Researcher: The target is 2-amino-4-hydroxy-6-hydroxymethyldihydropteridine diphosphokinase from Armatimonadota: MATAYLGLGSNLGDRQSHIIAAIRRLTAPTLTIADVSSIYETEPVGRTPEPVPMYLNCVIRVRTEMSPQELLSHAQSVERAGGRLPTFRWGPRTIDVDVLLYDDLMISTDTLTIPHPRLKERAFVLVPLAELDADLVLPDGSSVSALLEAPHVRSQAIRRLGPVDLALDSVLAGGE

The starting antibody Fv, numbered sequentially along each chain, is: VH: EVQLVESGGGLIQPGGSLRLSCAASGFTFDDNSMSWVRQAPGKGLEWVSVISFTGNTHYADSVKGRFTISRDNSKNTLYLQMSSLRAEDTAVYYCARQRSRYLDYWGQGTMVTVSS VL: DIQMTQSPFTLSASVGDRVTITCRASQSVLFFLNWYQQKPGKAPKLLIYAADSLQSGVPSRFSGSESGTDFTLTISSLQPEDFATYYCQQSFKIIGTFGQGTKVEIK

The predicted pose of the binder on its target:
Amino acid sequence: MATAYLGLGSNLGDRQSHIIAAIRRLTAPTLTIADVSSIYETEPVGRTPEPVPMYLNCVIRVRTEMSPQELLSHAQSVERAGGRLPTFRWGPRTIDVDVLLYDDLMISTDTLTIPHPRLKERAFVLVPLAELDADLVLPDGSSVSALLEAPHVRSQAIRRLGPVDLALDSVLAGGE
Amino acid sequence: EVQLVESGGGLIQPGGSLRLSCAASGFTFDDNSMSWVRQAPGKGLEWVSVISFTGNTHYADSVKGRFTISRDNSKNTLYLQMSSLRAEDTAVYYCARQRSRYLDYWGQGTMVTVSS
Amino acid sequence: DIQMTQSPFTLSASVGDRVTITCRASQSVLFFLNWYQQKPGKAPKLLIYAADSLQSGVPSRFSGSESGTDFTLTISSLQPEDFATYYCQQSFKIIGTFGQGTKVEIK
């Protein structure tokens, strides 16, 4: 039984509903949701040809019997189940699901990097991680709470919207 | 329902030792960080120690080197081993469950009196 | 360490009054600020977490807000059961610190 952290993000359609649906789809006989962060609103990363909505992001902590590669495959299947908006043939997904951390492992393969490569750079990952685990230390010894104080991270716009709705409480109750 | 029941308080002389226990029920103990918070008579609250769900321990400066927090996940029990006790350690000691970054359930507390 | 300064220390009010308690952090704690209520002889009870989120089962007359390092707990219409001591607490650091408390007394 391993502890892992997953990042969830949506900037299309009913963003909160996409996040809740993804959490429900992640639940499996071999994976339970141990905790869910608040929802955060952030600006999209990178350049786009037109204005896009702000992202909603959260992080979840899970308990799982899945290996790191199986967890990645599971996350990808949940992304596929979320689909794409019908107005774009190869348009953006309704939900992103990233594997952020898996126990104390450091993994670097062609398909999987753990800790996630941009974890230390993004407030929308670090803030909810710090919310879920106040004393979280990365495999390289970096403290997540200390990383939040870095000027590069502090300058990022991030707004807490609040907890995930009551439907999530029934998912956590089912996990026990 | 979540329940936290502290025990092991009492009267002890300065320099003595005492172990507090907190029996937990009604939630998945292993998935939660656990804290001790104390309150001296007529005074405010002081967060004393926390043990994370991964077993990492942290202490307030006032108790470092004298107090040891521990947990036994097989027994759903939190402990606080106190040694080299001083008069200023006199307080009600509360066991609390830490969810995320807040203490959402508290026990009723156990009184520790350090006096000659 | 992060110091939390509450004001007022004591507040006298009547049932129905709007009550405001403030808490100032000595440095940024982001939104990692919680409010607790404690009645005499009882354990503290969580009211508000993350500056402005209401704990389950807490009446909607309680609210929290933040501006920089200043945090406010508001009781919109004081009820008889609200006479208690209120503590703010930063949880930005692993070992959080509490304010000194604000006792709300009946006028």

Modeller: All structures and binding effects here are computed rather than measured.

Researcher: Heavy-chain Ser52 grazes target Asp135, and light-chain Ile94 rests against target Ala134 and Asp135. Should I expect heavy-chain S52R + light-chain I94Y to boost binding?

Modeller: No, expect a steep decline. Arg52 forms a salt bridge with target Asp133, but Tyr94 keeps only the Asp135 contact. These larger side chains may fit the target loop poorly.

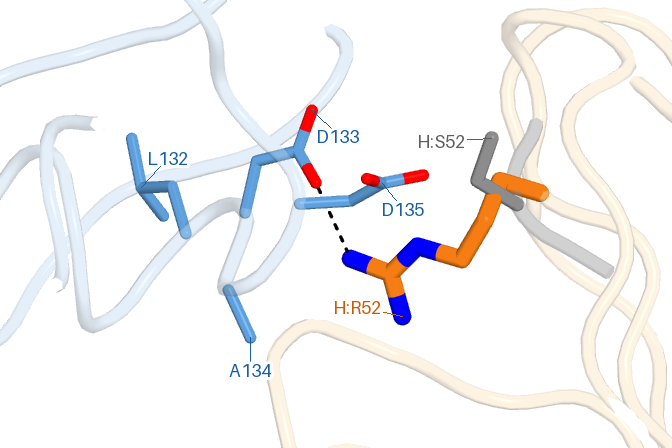
Heavy-chain S52R near target Asp133 and Asp135, with the old side chain gray, the new one orange and target residues blue. These views use one predicted model apiece and draw its polar contacts as dashes; the description keeps to bonds found in a majority of the models.

Researcher: Heavy-chain Asp31 has a backbone hydrogen bond to target Arg61 and a salt bridge with Arg63. What would you expect from heavy-chain D31Q + light-chain I94R, again replacing the isoleucine on target Ala134 and Asp135?

Modeller: Much weaker binding, probably. Neutral Gln31 keeps the backbone bond but gives up the salt bridge. Arg94 pairs with target Asp135 yet leaves Ala134, so the new charge pair apparently cannot cover the losses.

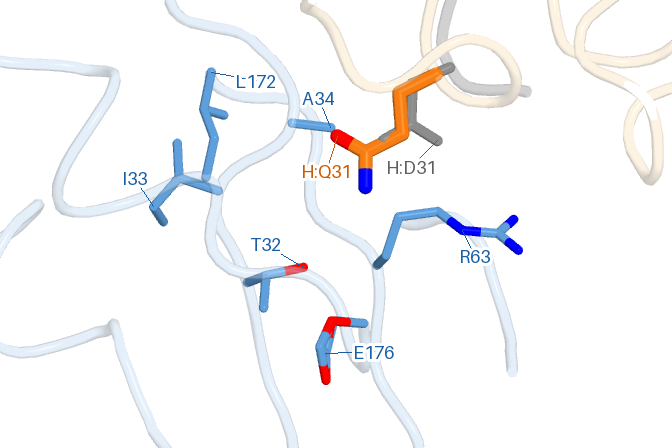
Heavy-chain D31Q near target Ala34 and Arg63.

Researcher: Light-chain Phe32 lies against target Glu131, and light-chain Phe92 against target Glu149. Is F32I + F92I a gain or a loss?

Modeller: A large predicted loss, with no reliable placement of the antibody. Flat rings may cover these glutamates better than branched isoleucines, though either change could be responsible.

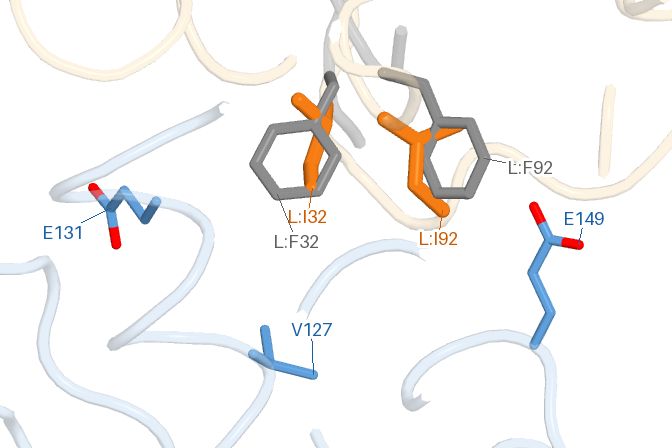
Light-chain F32I + F92I with target Val127, Glu131 and Glu149.

Researcher: Heavy-chain Phe53 contacts target Arg61 and Asp133, while heavy-chain Ser100 hydrogen-bonds to the backbone of target Glu131. Does F53L + S100T lose or gain affinity against the best design so far?

Modeller: It is predicted to lose a great deal, and the binding arrangement becomes uncertain. Leucine lacks a ring to lay against arginine, and threonine's extra methyl might crowd the serine's site.

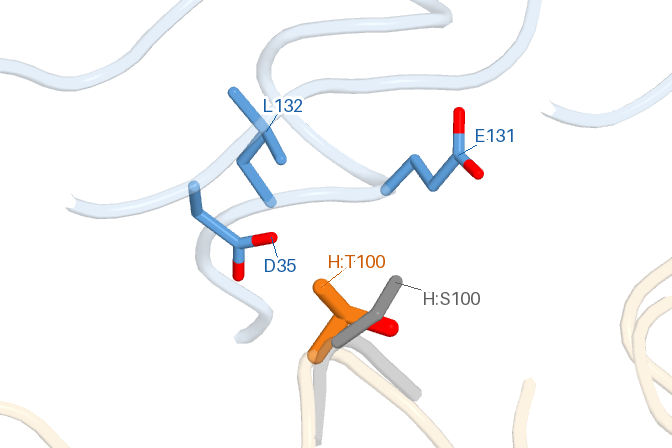
Heavy-chain S100T with target Asp35, Glu131 and Leu132.

Researcher: Light-chain Phe31 touches target Tyr40, Val127 and Arg160, and light-chain Phe92 touches target Glu149. Should I expect F31H + F92Y to strengthen binding?

Modeller: Yes, a boost is likely, and this becomes the best design so far. His31 hydrogen-bonds to target Tyr40 and still contacts Arg160, while Tyr92 hydrogen-bonds to Glu149. Heavy-chain Ser100 also switches its bond to target Asp35. Keeping rings while adding polar groups plausibly suits this polar surface, but the credit is shared.

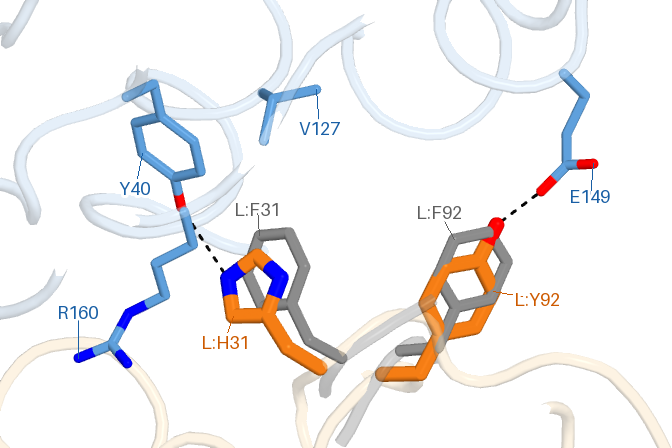
Light-chain F31H + F92Y with target Tyr40, Val127, Glu149 and Arg160.

Researcher: With heavy-chain Ser100 bonded to target Asp35 and light-chain Phe32 on target Glu131, what would you expect from heavy-chain S100E + light-chain F32L?

Modeller: Expect far weaker binding, with no dependable model of the complex. Glu100 would bring negative charge near target Asp35 and Glu131, which may repel it, and Leu32 removes a ring.

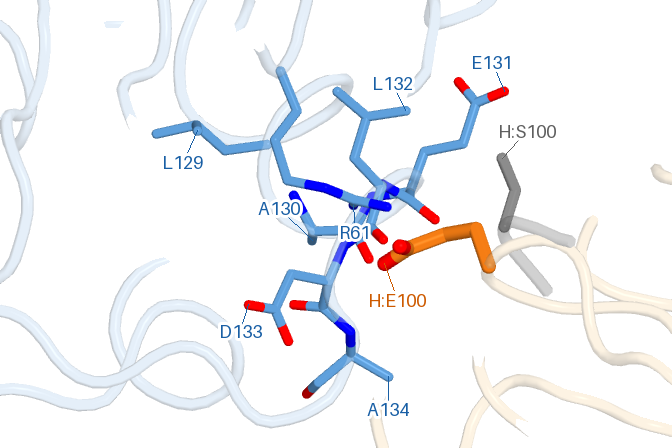
Heavy-chain S100E laid onto the earlier design's pose, near target Arg61, Glu131 and Asp133.

Researcher: Take those same light-chain Phe32 and heavy-chain Ser52 sites, one on target Glu131, the other brushing Asp135. Is heavy-chain S52P + light-chain F32Y a gain or a loss?

Modeller: Seemingly a severe loss. No trustworthy pose emerges, so contacts cannot explain it. Proline might distort its loop, or the added hydroxyl might fit badly.

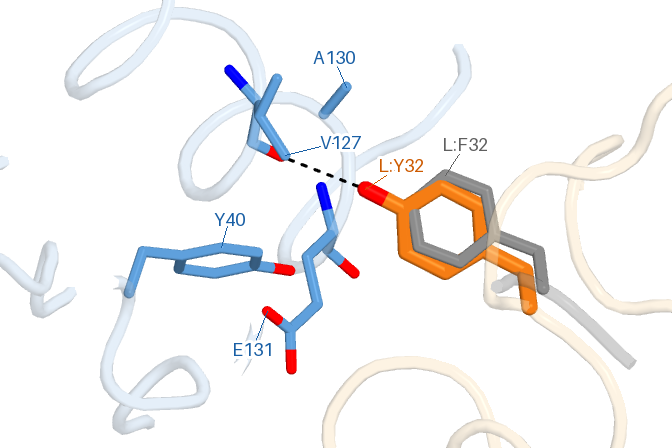
Light-chain F32Y with target Tyr40, Val127, Ala130 and Glu131.

Researcher: Light-chain Ser53 hydrogen-bonds to target Arg160. Light-chain Lys93, originally paired with target Glu149, now has no lasting contact. Does S53T + K93G lose or gain affinity?

Modeller: It gains predicted affinity, and both changes carry forward. Thr53 keeps the hydrogen bond and adds packing against target Pro163, plausibly through its methyl group. Gly93 makes no stable contact, although an effect on its loop cannot be excluded.

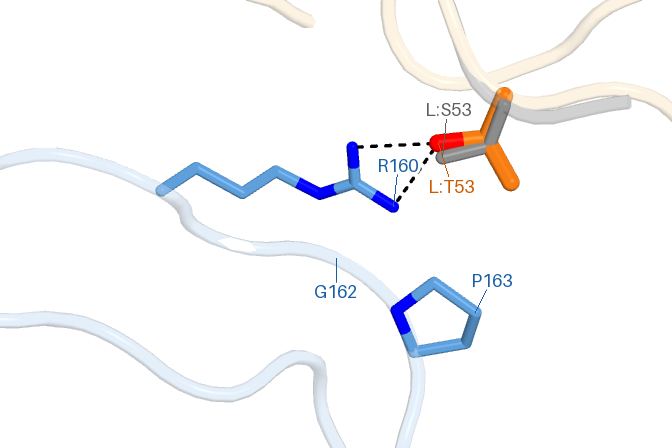
Light-chain S53T with target Arg160, Gly162 and Pro163.

Researcher: Light-chain Thr53 now engages target Arg160 and Pro163, while heavy-chain Phe27 has no persistent target contact. Should I expect heavy-chain F27Y + light-chain T53Y to boost binding?

Modeller: No, expect a sharp decline. Tyr53 hydrogen-bonds to the backbone of target Leu161 and Gly162 but loses the side-chain bond to Arg160, and Tyr27 stays uninvolved. The lost bond may matter, but the contacts don't readily explain so large a drop.

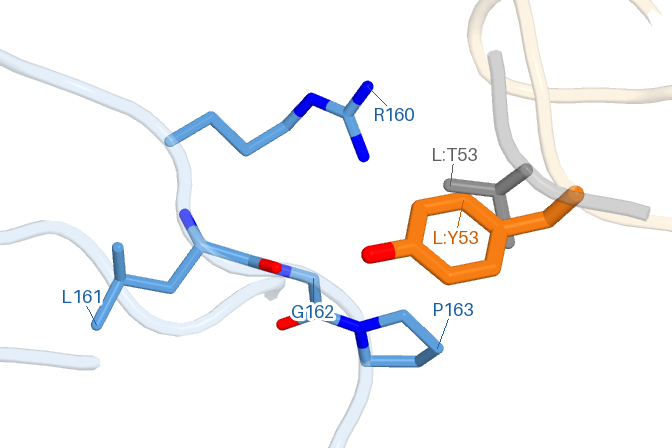
Light-chain T53Y with target Arg160, Leu161, Gly162 and Pro163.

Researcher: Heavy-chain Arg99 only skims target Asp35 and Leu172, and heavy-chain Phe53 sits on target Arg61 and Asp133. What would you expect from F53L + R99F?

Modeller: Much weaker binding, most likely, and no convincing pose. Both variants containing Leu53 fare this way, suggesting the ring matters, though neither isolates it. Phe99 also removes a positive charge near an acidic patch.

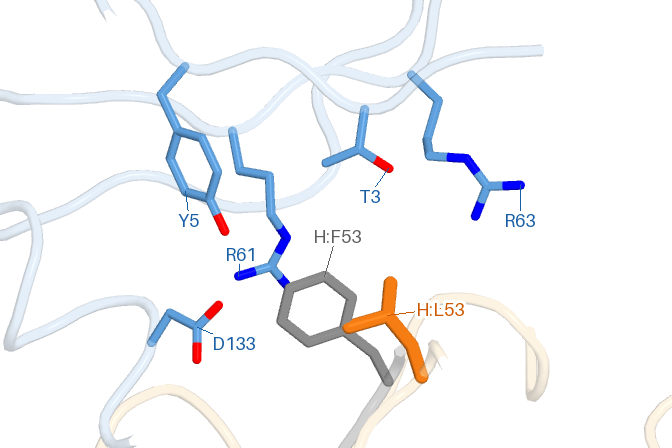
Heavy-chain F53L laid onto the earlier design's pose, near target Arg61, Arg63 and Asp133.

Researcher: Heavy-chain Arg101 hydrogen-bonds to the backbone of target Ala130 and packs against Glu131 and Ala134. Light-chain Ile94 covers target Ala134 and Asp135. Is heavy-chain R101H + light-chain I94G a gain or a loss?

Modeller: Seemingly a major loss. His101 retains only target Glu131, and Gly94 scarcely reaches the target. The antibody shifts, separating heavy-chain Asp31 from target Arg61 and Arg63 and breaking heavy-chain His58's hydrogen bond to target Asp135. The shorter residues probably remove a central anchor.

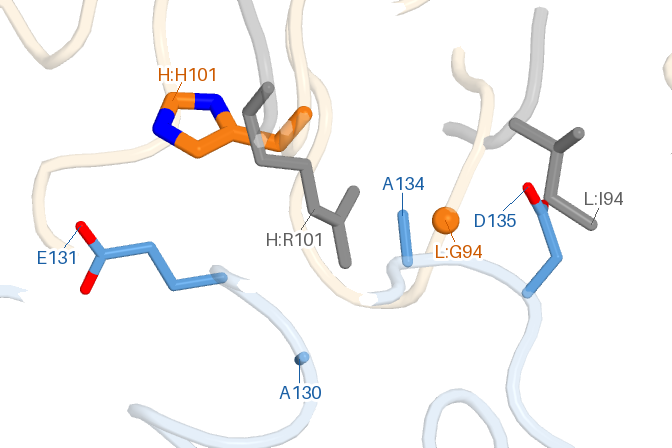
Heavy-chain R101H + light-chain I94G with target Ala130, Glu131, Ala134 and Asp135.

Researcher: Heavy-chain Asp30 just reaches target Arg63, and light-chain Phe32 rests on target Glu131. Does heavy-chain D30Y + light-chain F32Y lose or gain affinity?

Modeller: It loses substantial affinity in the prediction. Tyr30 packs against target Arg63, but Tyr32 makes only glancing contact with Val127 and Glu131. Weaker packing there, or removing an acid near arginine, could be the cause.

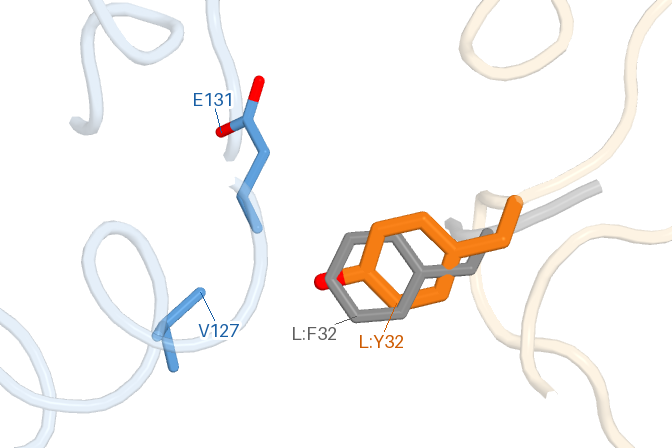
Light-chain F32Y with target Val127 and Glu131.

Researcher: Heavy-chain Arg101 bonds to target Ala130's backbone, and light-chain His31 to target Tyr40. Should I expect heavy-chain R101K + light-chain H31F to boost binding?

Modeller: No, expect a large decline. Lys101 still packs in place and Phe31 regains target Val127, but both hydrogen bonds disappear. Positive charge and packing seem insufficient substitutes for them.

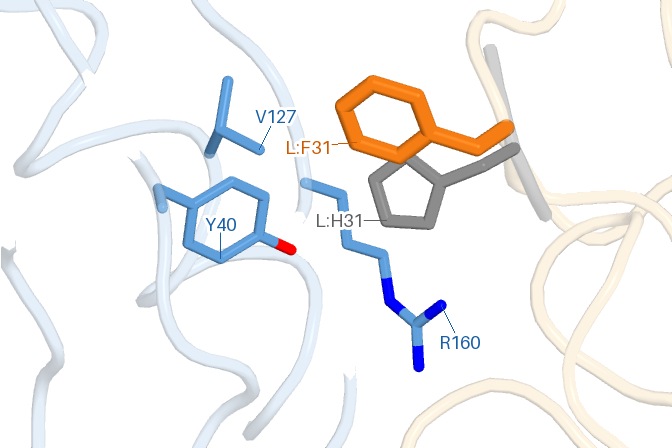
Light-chain H31F with target Tyr40, Val127 and Arg160.

Researcher: Heavy-chain Ser100 bonds to target Asp35 and touches Glu131, while light-chain Tyr92 bonds to target Glu149. What would you expect from heavy-chain S100A + light-chain Y92P?

Modeller: Expect much weaker binding. Ala100 touches target Leu132 instead, Pro92 has no consistent contact, and heavy-chain Arg101 slips off target Glu131. Losing the hydroxyls that engaged those acids is a plausible reason.

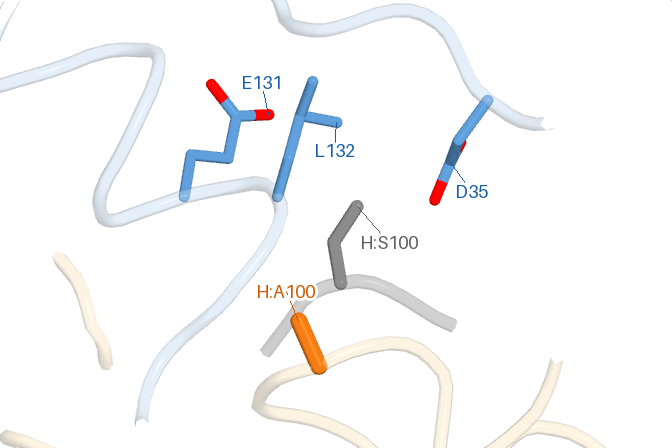
Heavy-chain S100A with target Asp35, Glu131 and Leu132.

Researcher: Which design is best overall?

Modeller: The one with light-chain F31H + S53T + F92Y + K93G and the original heavy chain. It has a confidently modelled interface and is predicted to bind far better than the start. Its sequence is: VH: EVQLVESGGGLIQPGGSLRLSCAASGFTFDDNSMSWVRQAPGKGLEWVSVISFTGNTHYADSVKGRFTISRDNSKNTLYLQMSSLRAEDTAVYYCARQRSRYLDYWGQGTMVTVSS VL: DIQMTQSPFTLSASVGDRVTITCRASQSVLHFLNWYQQKPGKAPKLLIYAADTLQSGVPSRFSGSESGTDFTLTISSLQPEDFATYYCQQSYGIIGTFGQGTKVEIK

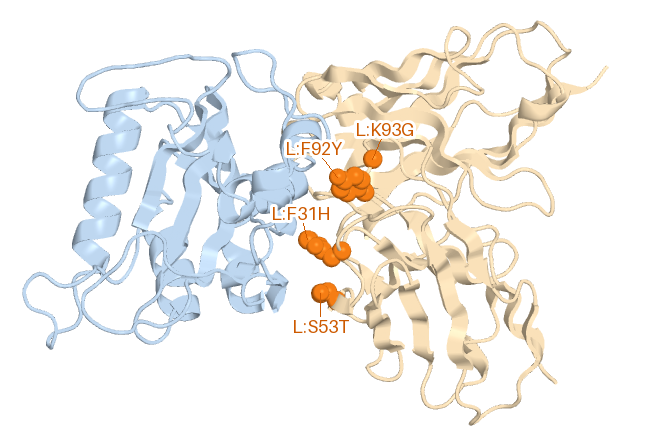
The final complex, with the target pale blue, the binder pale orange and side chains differing from the start as orange spheres.

Researcher: What does this target want from a binder?

Modeller: On the heavy chain, the predictions favor acidic Asp31 by target Arg63, aromatic Phe53 on target Arg61 and Asp133, and His58 bonding to target Asp135. They also favor small, hydroxyl-bearing Ser100 by target Asp35, and long Arg101 reaching target Ala130's backbone.

On the light chain, they favor polar rings, His31 and Tyr92, bonding to target Tyr40 and Glu149. Nonpolar Phe32 lies on target Glu131, and Ile94 on target Ala134 and Asp135. Ala50, acidic Asp52 and compact Thr53 surround target Arg160.

Because every change came paired, individual preferences remain inferences. The predictions favor modest changes that add a bond or packing while preserving the fit. They disfavor replacing interface rings with aliphatic side chains, removing established hydrogen bonds, and adding bulk merely for new contacts.